A nanobody against a winged helix-turn-helix domain

The starting design is a nanobody that lays its three binding loops across a winged helix-turn-helix domain-containing protein from Alphaproteobacteria. All structures and binding effects described here are computed, and none has been measured.

Target sequence: MTRRFVIEPEGLPDLPGMMLATLDALREIGGSASIHELDEKVIEMEGVTEAEQAHEIPGSAGRIKVAYYLSWARTYLKRGGALENSARGI

Starting nanobody, numbered sequentially along the chain: EVQLVESGGGLVQAGDSLRLSCTASGRTSSILAAAWFRQAPGKEREFVSVILVDDDYTDYADSVRGRFSISADSAKNTVYLQMNSLKPEDTAVYYCAVSRFDPGRTLRRLSDYYHWGQGTQVTVSS

Co-folded model of the target and the binder:
Amino acid sequence: MTRRFVIEPEGLPDLPGMMLATLDALREIGGSASIHELDEKVIEMEGVTEAEQAHEIPGSAGRIKVAYYLSWARTYLKRGGALENSARGI
Amino acid sequence: EVQLVESGGGLVQAGDSLRLSCTASGRTSSILAAAWFRQAPGKEREFVSVILVDDDYTDYADSVRGRFSISADSAKNTVYLQMNSLKPEDTAVYYCAVSRFDPGRTLRRLSDYYHWGQGTQVTVSS
Repeated sequence: MTRRFVIEPEGLPDLPGMMLATLDALREIGGSASIHELDEKVIEMEGVTEAEQAHEIPGSAGRIKVAYYLSWARTYLKRGGALENSARGI
Repeated sequence: EVQLVESGGGLVQAGDSLRLSCTASGRTSSILAAAWFRQAPGKEREFVSVILVDDDYTDYADSVRGRFSISADSAKNTVYLQMNSLKPEDTAVYYCAVSRFDPGRTLRRLSDYYHWGQGTQVTVSS
């Protein structure tokens, strides 16, 4: 299985891969989801490991790296018109 | 060109609440993140909180986590900082700042932001 992104302790993850994974997860859910539901689905579908989910942004203890970059993937999709703000989390 | 105006500062007692507002005008379409920083007398300006304005992602400095809450109203081009359970050590000039955002940045550093407001004073007496 080829993953579209990997979360490492250092460096920038593959944001284009994260954007594609986000679109696939939204399609799998049925086209509409809360942010929490979407992130969980991306993590499940991509096989993001528990070690990866525990990585934090360097110098920013408590900031989970995968969640931060998934928020940027959504931001870019929304600005590009591939995603809409109809379900912004809660 | 962007202009940022903070409001809502003042003098309060420990345990009180305040809400700060930051309203953006001008070329606001490039703004992807908005943040609050603060500077106490004789200290360096420090990160308080940030929000990604198109998403619900937020982050807070440890010293304010659980007490402060950042939010955005995109229709009004306004970002808010709700400050609860204020302490004397929260006394500072509070600045809002905006970033067009580069994914390689953490959004906690002064250099991550390209426009700044003039600041609003918050004073918390014991």

In CDR1, Leu32 rests on the target's Trp72 and Arg79. In CDR2, Asp54, Asp55 and Asp59 form salt bridges with the target's Arg79, Arg74, Lys78 and Arg63. CDR3 reaches the target's Tyr68, Tyr69, Trp72 and Tyr76 and the loop around its Ile57. Mutations are always in the nanobody, and each candidate is built on and compared with the running best.

The first candidate changes valine 53 to threonine, tyrosine 57 to histidine and leucine 107 to alanine, and is predicted to bind worse. Val53 only grazed the target's Arg79, but Tyr57 hydrogen-bonded to its Arg63, and both Tyr57 and Leu107 lay against its Tyr68. Smaller side chains may leave that ring uncovered, though no reliable pose emerges to show it.

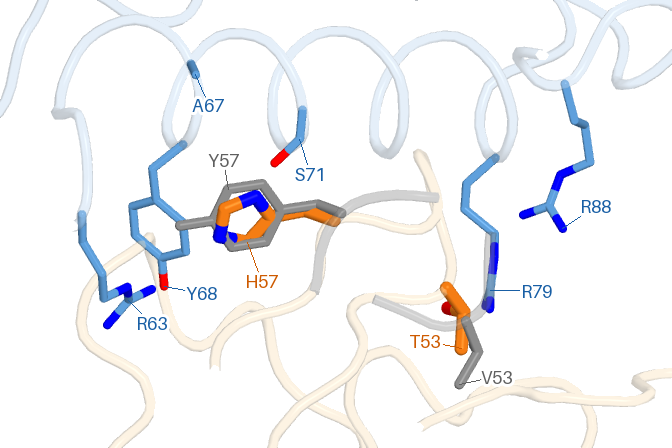
Tyrosine 57 to histidine and valine 53 to threonine, overlaid on the earlier pose near the target's Arg63, Tyr68 and Arg79, with old side chains gray, new ones orange and target residues blue. Here and below, any dashes link polar atoms that lie close in one sampled model; a bond that most other predictions lack is treated as absent in the text.

Leucine 107 to histidine with tyrosine 114 to aspartate is disfavored by the calculation. Within CDR3, Leu107 touched the target's Tyr68, while Tyr114 had no stable contact. The new pose is uncertain, and neither mutation can be singled out.

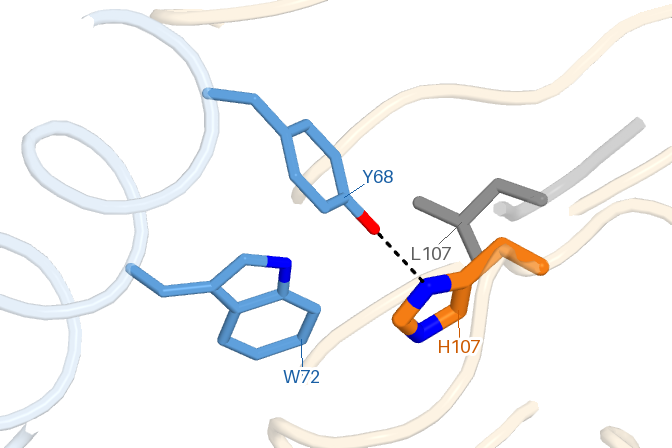
Leucine 107 to histidine beside the target's Tyr68 and Trp72.

Combining aspartate 55 to isoleucine, aspartate 59 to asparagine and arginine 108 to lysine is predicted to be damaging. The aspartates paired with the target's Arg74, Lys78 and Arg63, which neutral replacements cannot do, and lysine keeps the positive charge that sat near that same Arg63. Lost salt bridges are a plausible cause, but the model settles on no trustworthy pose.

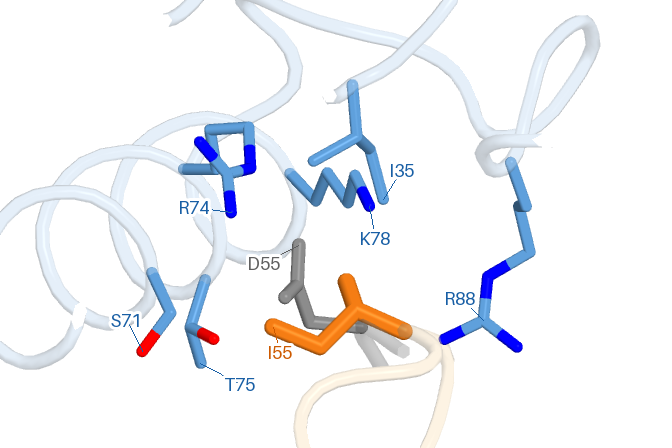
Aspartate 55 to isoleucine, overlaid on the earlier pose by the target's Ser71, Arg74 and Lys78.

With leucine 32 to valine, aspartate 55 to serine and phenylalanine 101 to serine, the modelled interface deteriorates. The mutations shrink side chains that leaned on the target's Trp72 and again remove the charge facing its Arg74 and Lys78. Either could matter, and the pose is too doubtful to say. The starting design remains the running best.

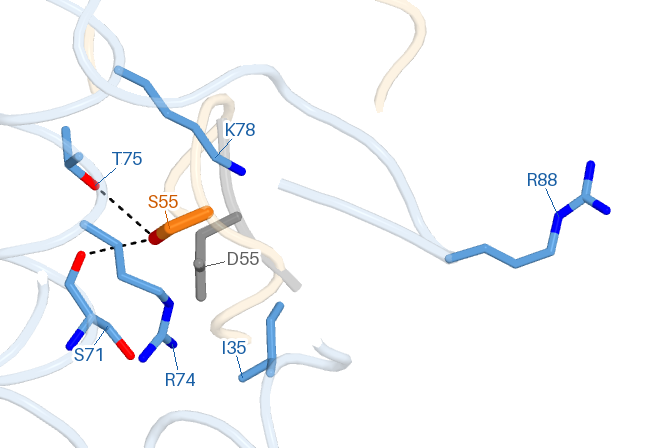
Aspartate 55 to serine near the target's Ser71, Arg74 and Lys78.

Aspartate 102 to glycine together with threonine 106 to phenylalanine is predicted to bind far better. Thr106 touched the target's Ile57 and bonded through its backbone to the target's Arg63. The phenylalanine gives up that bond but nestles among the target's Ile57, Pro58, Lys65 and Tyr68, where a broad ring probably buries more nonpolar surface. Asp102 had no lasting partner, and Gly102 brushes the target's Tyr68, Trp72 and Tyr76. Both mutations carry forward, with the credit undivided.

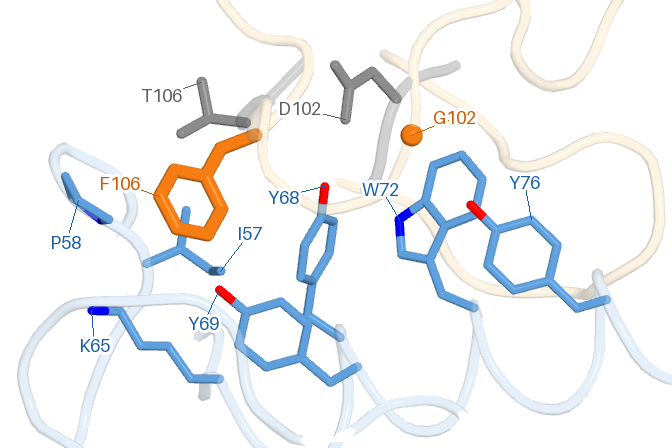
Threonine 106 to phenylalanine and aspartate 102 to glycine among the target's Ile57, Pro58, Lys65, Tyr68, Trp72 and Tyr76.

Leucine 107 to histidine, now alone, is predicted to be advantageous. In this background the leucine only skims the target's Tyr68 and Trp72, whereas histidine hydrogen-bonds to the first and lies against the second. A polar ring seems to suit this spot, and it joins the running best. The second candidate's loss may therefore reflect Asp114 or the earlier form of CDR3.

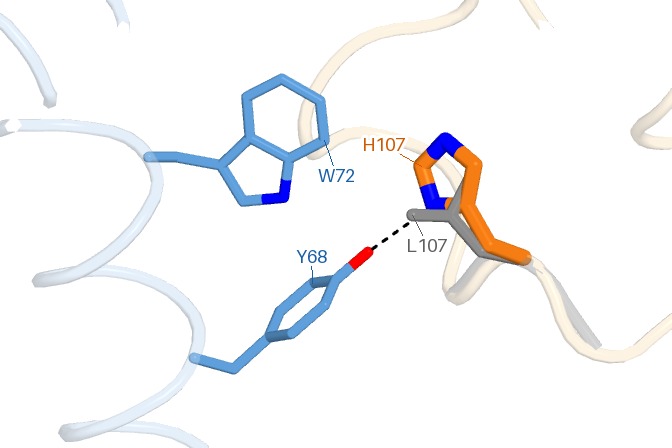
Leucine 107 to histidine with the target's Tyr68 and Trp72.

The next candidate carries arginine 100 to glutamate, phenylalanine 101 to isoleucine and phenylalanine 106 to serine, and is strongly disfavored by the calculation. Position 100 stays clear of the target, and position 101 merely grazes its Trp72 either way. Ser106 swaps all the ring's packing for a backbone bond to the target's Arg63, making it the likeliest cause.

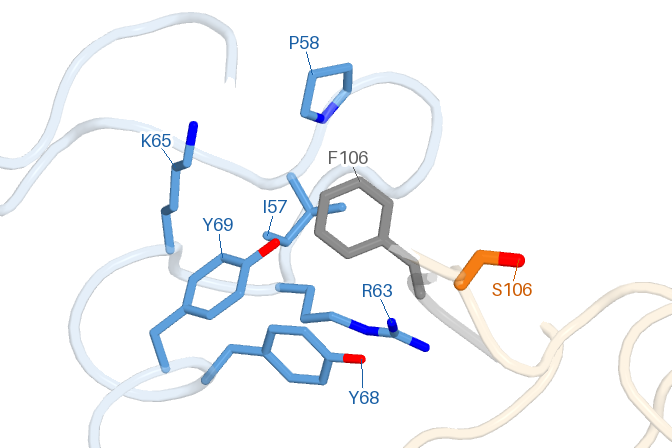
Phenylalanine 106 to serine near the target's Ile57, Pro58, Arg63, Lys65 and Tyr68.

Phenylalanine 101 to isoleucine, phenylalanine 106 to serine and tyrosine 114 to aspartate are together predicted to be very harmful. Position 114 has no lasting contact before or after, and position 101 changes little. Ser106 again vacates the space between the target's Ile57 and Tyr68, although it has not been separated from Ile101.

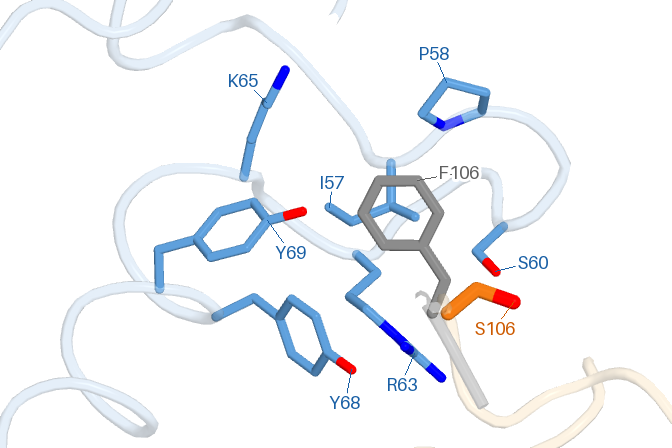
Phenylalanine 106 to serine beside the target's Ile57, Pro58, Ser60, Arg63 and Tyr68.

With aspartate 56 to glycine, arginine 100 to glutamate and phenylalanine 101 to isoleucine, the modelled interface improves. Gly56 loses the aspartate's contact with the target's Ile35, Glu100 stays out of reach, and Ile101 still skims the target's Trp72. Phe106 extends to the target's Tyr69, but the contacts do not clearly explain the gain. All three mutations enter the running best, which points further to Ser106 as the cause of the preceding losses.

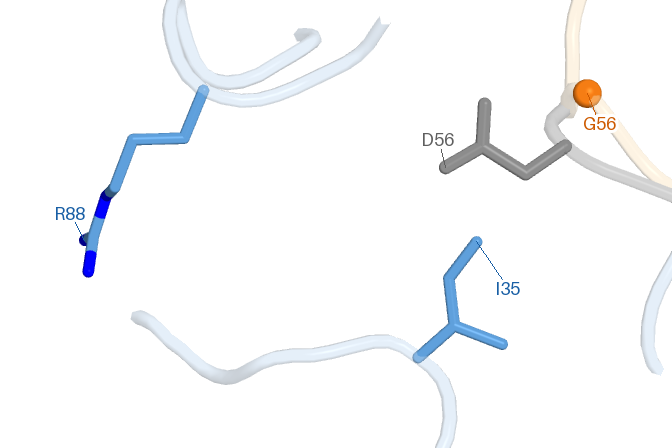
Aspartate 56 to glycine near the target's Ile35 and Arg88.

Reverting glycine 102 to aspartate and histidine 107 to leucine is predicted to bind much worse. Leucine loses the hydrogen bond to the target's Tyr68 and the firm contact with its Trp72, and Asp102 no longer brushes that tryptophan. Phe106 also slips off the target's Lys65, suggesting that these CDR3 positions support one another.

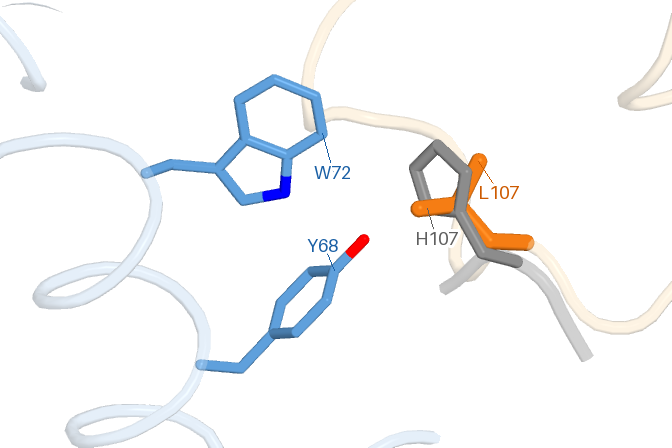
Histidine 107 to leucine next to the target's Tyr68 and Trp72.

Arginine 108 to threonine is predicted to be highly damaging. In the running best, this CDR3 arginine hydrogen-bonds to the target's Ser60 and the backbone of its Gly59, while threonine makes no lasting contact. Reaching that loop apparently takes a long hydrogen-bond donor.

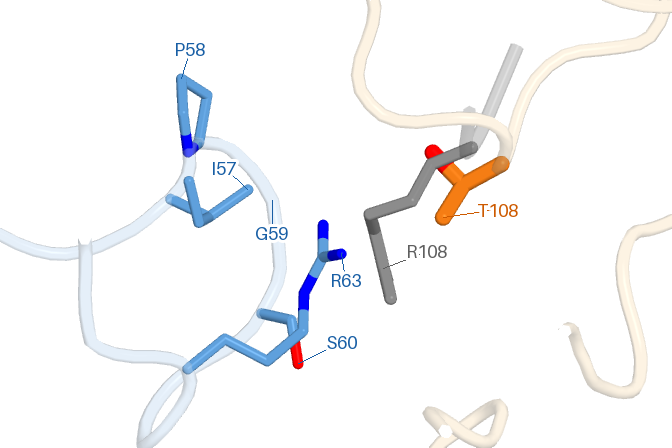
Arginine 108 to threonine by the target's Gly59, Ser60 and Arg63.

The modelled interface deteriorates sharply with serine 29 to alanine and tyrosine 57 to valine. Ala29 keeps CDR1's backbone bond to the target's Arg79, which needs no particular side chain. Val57 still meets the target's Ser71 but loses its Tyr68, so the missing aromatic ring is the more probable cause.

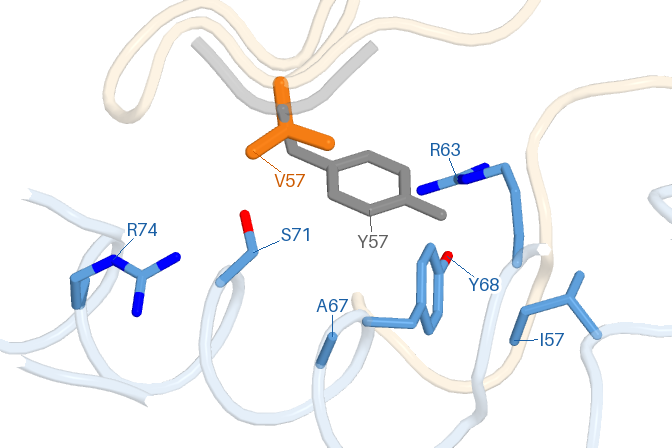
Tyrosine 57 to valine near the target's Tyr68 and Ser71.

For phenylalanine 106 to methionine, the prediction is far worse binding. Methionine keeps the target's Ile57 and gains a backbone bond to its Arg63, but lets go of its Pro58, Lys65, Tyr68 and Tyr69. This single mutation suggests that a nonpolar chain is not enough, and that the site favors a flat, rigid ring.

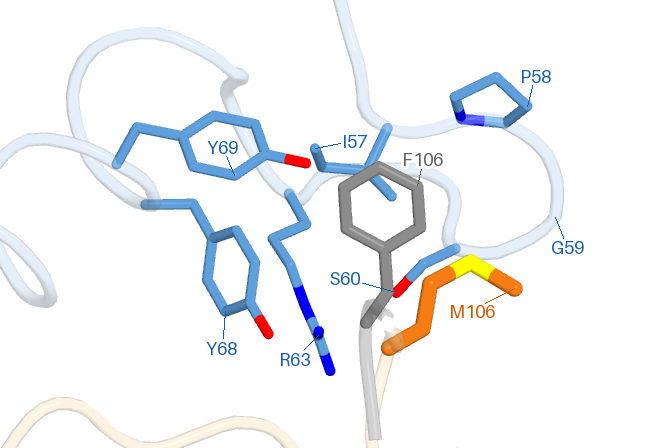
Phenylalanine 106 to methionine among the target's Ile57, Pro58, Arg63, Tyr68 and Tyr69.

Glycine 102 to aspartate on its own is heavily disfavored by the calculation, and no dependable pose results. The glycine only lightly touches the target's Trp72 and Tyr76, so its value may lie in letting CDR3 bend close to those rings without bringing a charge along.

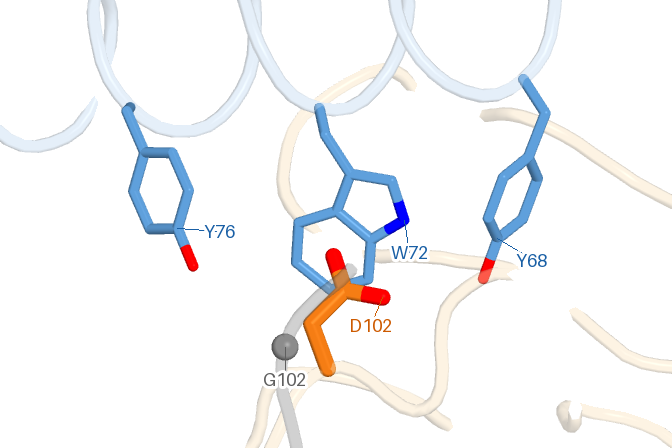
Glycine 102 to aspartate, overlaid on the earlier pose by the target's Tyr68, Trp72 and Tyr76.

Tyrosine 57 to aspartate, threonine 58 to arginine and proline 103 to lysine are jointly predicted to be very harmful. Tyr57 covered the target's Tyr68 and Ser71, Thr58 grazed its Arg63, and Pro103 sat among its Leu12, Leu15, Tyr69, Trp72 and Tyr76. Charges on largely nonpolar surfaces, or a positive charge beside an arginine, could be responsible, but the new pose is unreliable.

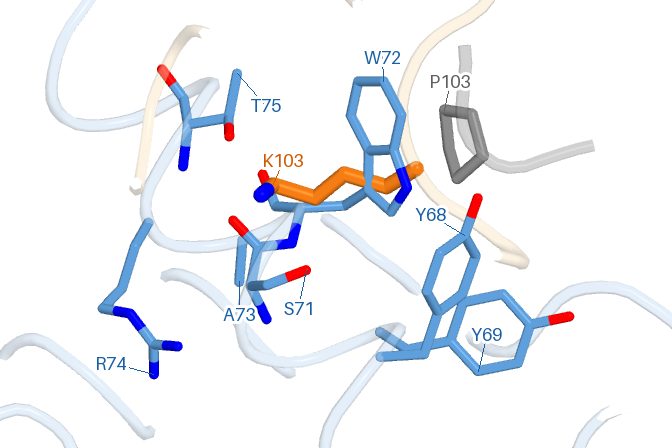
Proline 103 to lysine, overlaid on the earlier pose near the target's Tyr68, Tyr69 and Trp72.

Leucine 52 to valine is predicted to bind much worse. Both side chains reach from CDR2 to the target's Trp72, so the contacts leave the loss unexplained. The shorter, branched valine may fit less snugly.

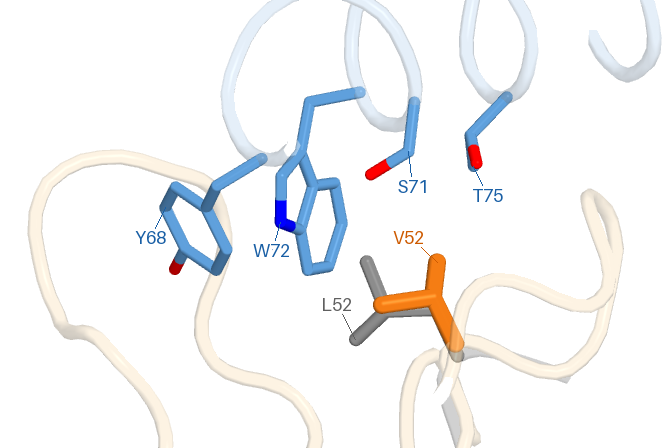
Leucine 52 to valine beside the target's Ser71, Trp72 and Thr75.

The calculation disfavors threonine 58 to leucine. Either residue only brushes the target's Arg63, and no change in contacts accounts for the result.

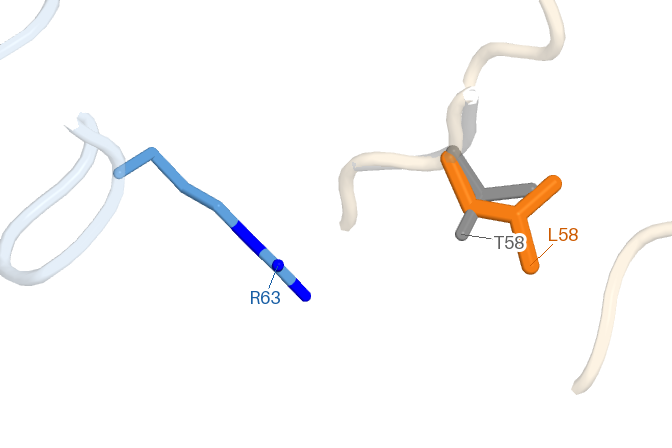
Threonine 58 to leucine near the target's Arg63.

The best design overall is the ninth candidate, which differs from the start by Gly56, Glu100, Ile101, Gly102, Phe106 and His107. It has a confidently modelled interface and is predicted to bind far better than the starting nanobody.

Final sequence: EVQLVESGGGLVQAGDSLRLSCTASGRTSSILAAAWFRQAPGKEREFVSVILVDDGYTDYADSVRGRFSISADSAKNTVYLQMNSLKPEDTAVYYCAVSEIGPGRFHRRLSDYYHWGQGTQVTVSS

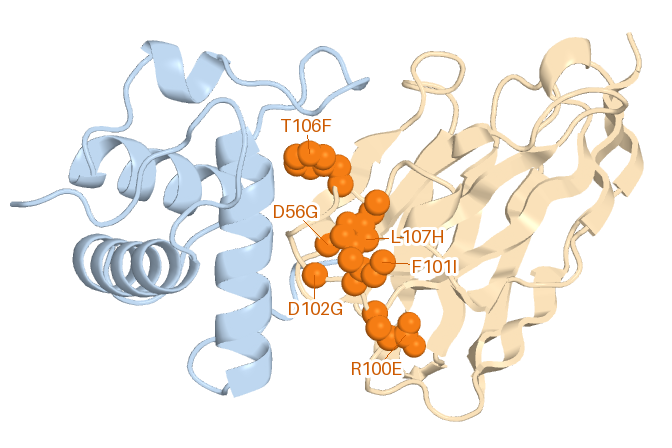
The final complex, with the target pale blue, the nanobody pale orange and side chains that differ from the start as orange spheres.

The predictions favor a binder that covers the target's Tyr68 and Trp72 and holds the loop from its Ile57 to Ser60. Single mutations support phenylalanine's ring at binder position 106, a hydrogen-bonding histidine at 107, a long arginine at 108, glycine at 102, leucine at 52 and, less strongly, threonine at 58. Evidence from combined mutations also favors keeping the binder's aromatic Tyr57, its nonpolar Leu32 and Pro103, and its Asp55 and Asp59, which join its unmutated Asp54 in pairing with the target's basic residues. The calculations argue against shortening the side chains on the target's aromatic surface, putting charges against it, or neutralizing the CDR2 salt bridges.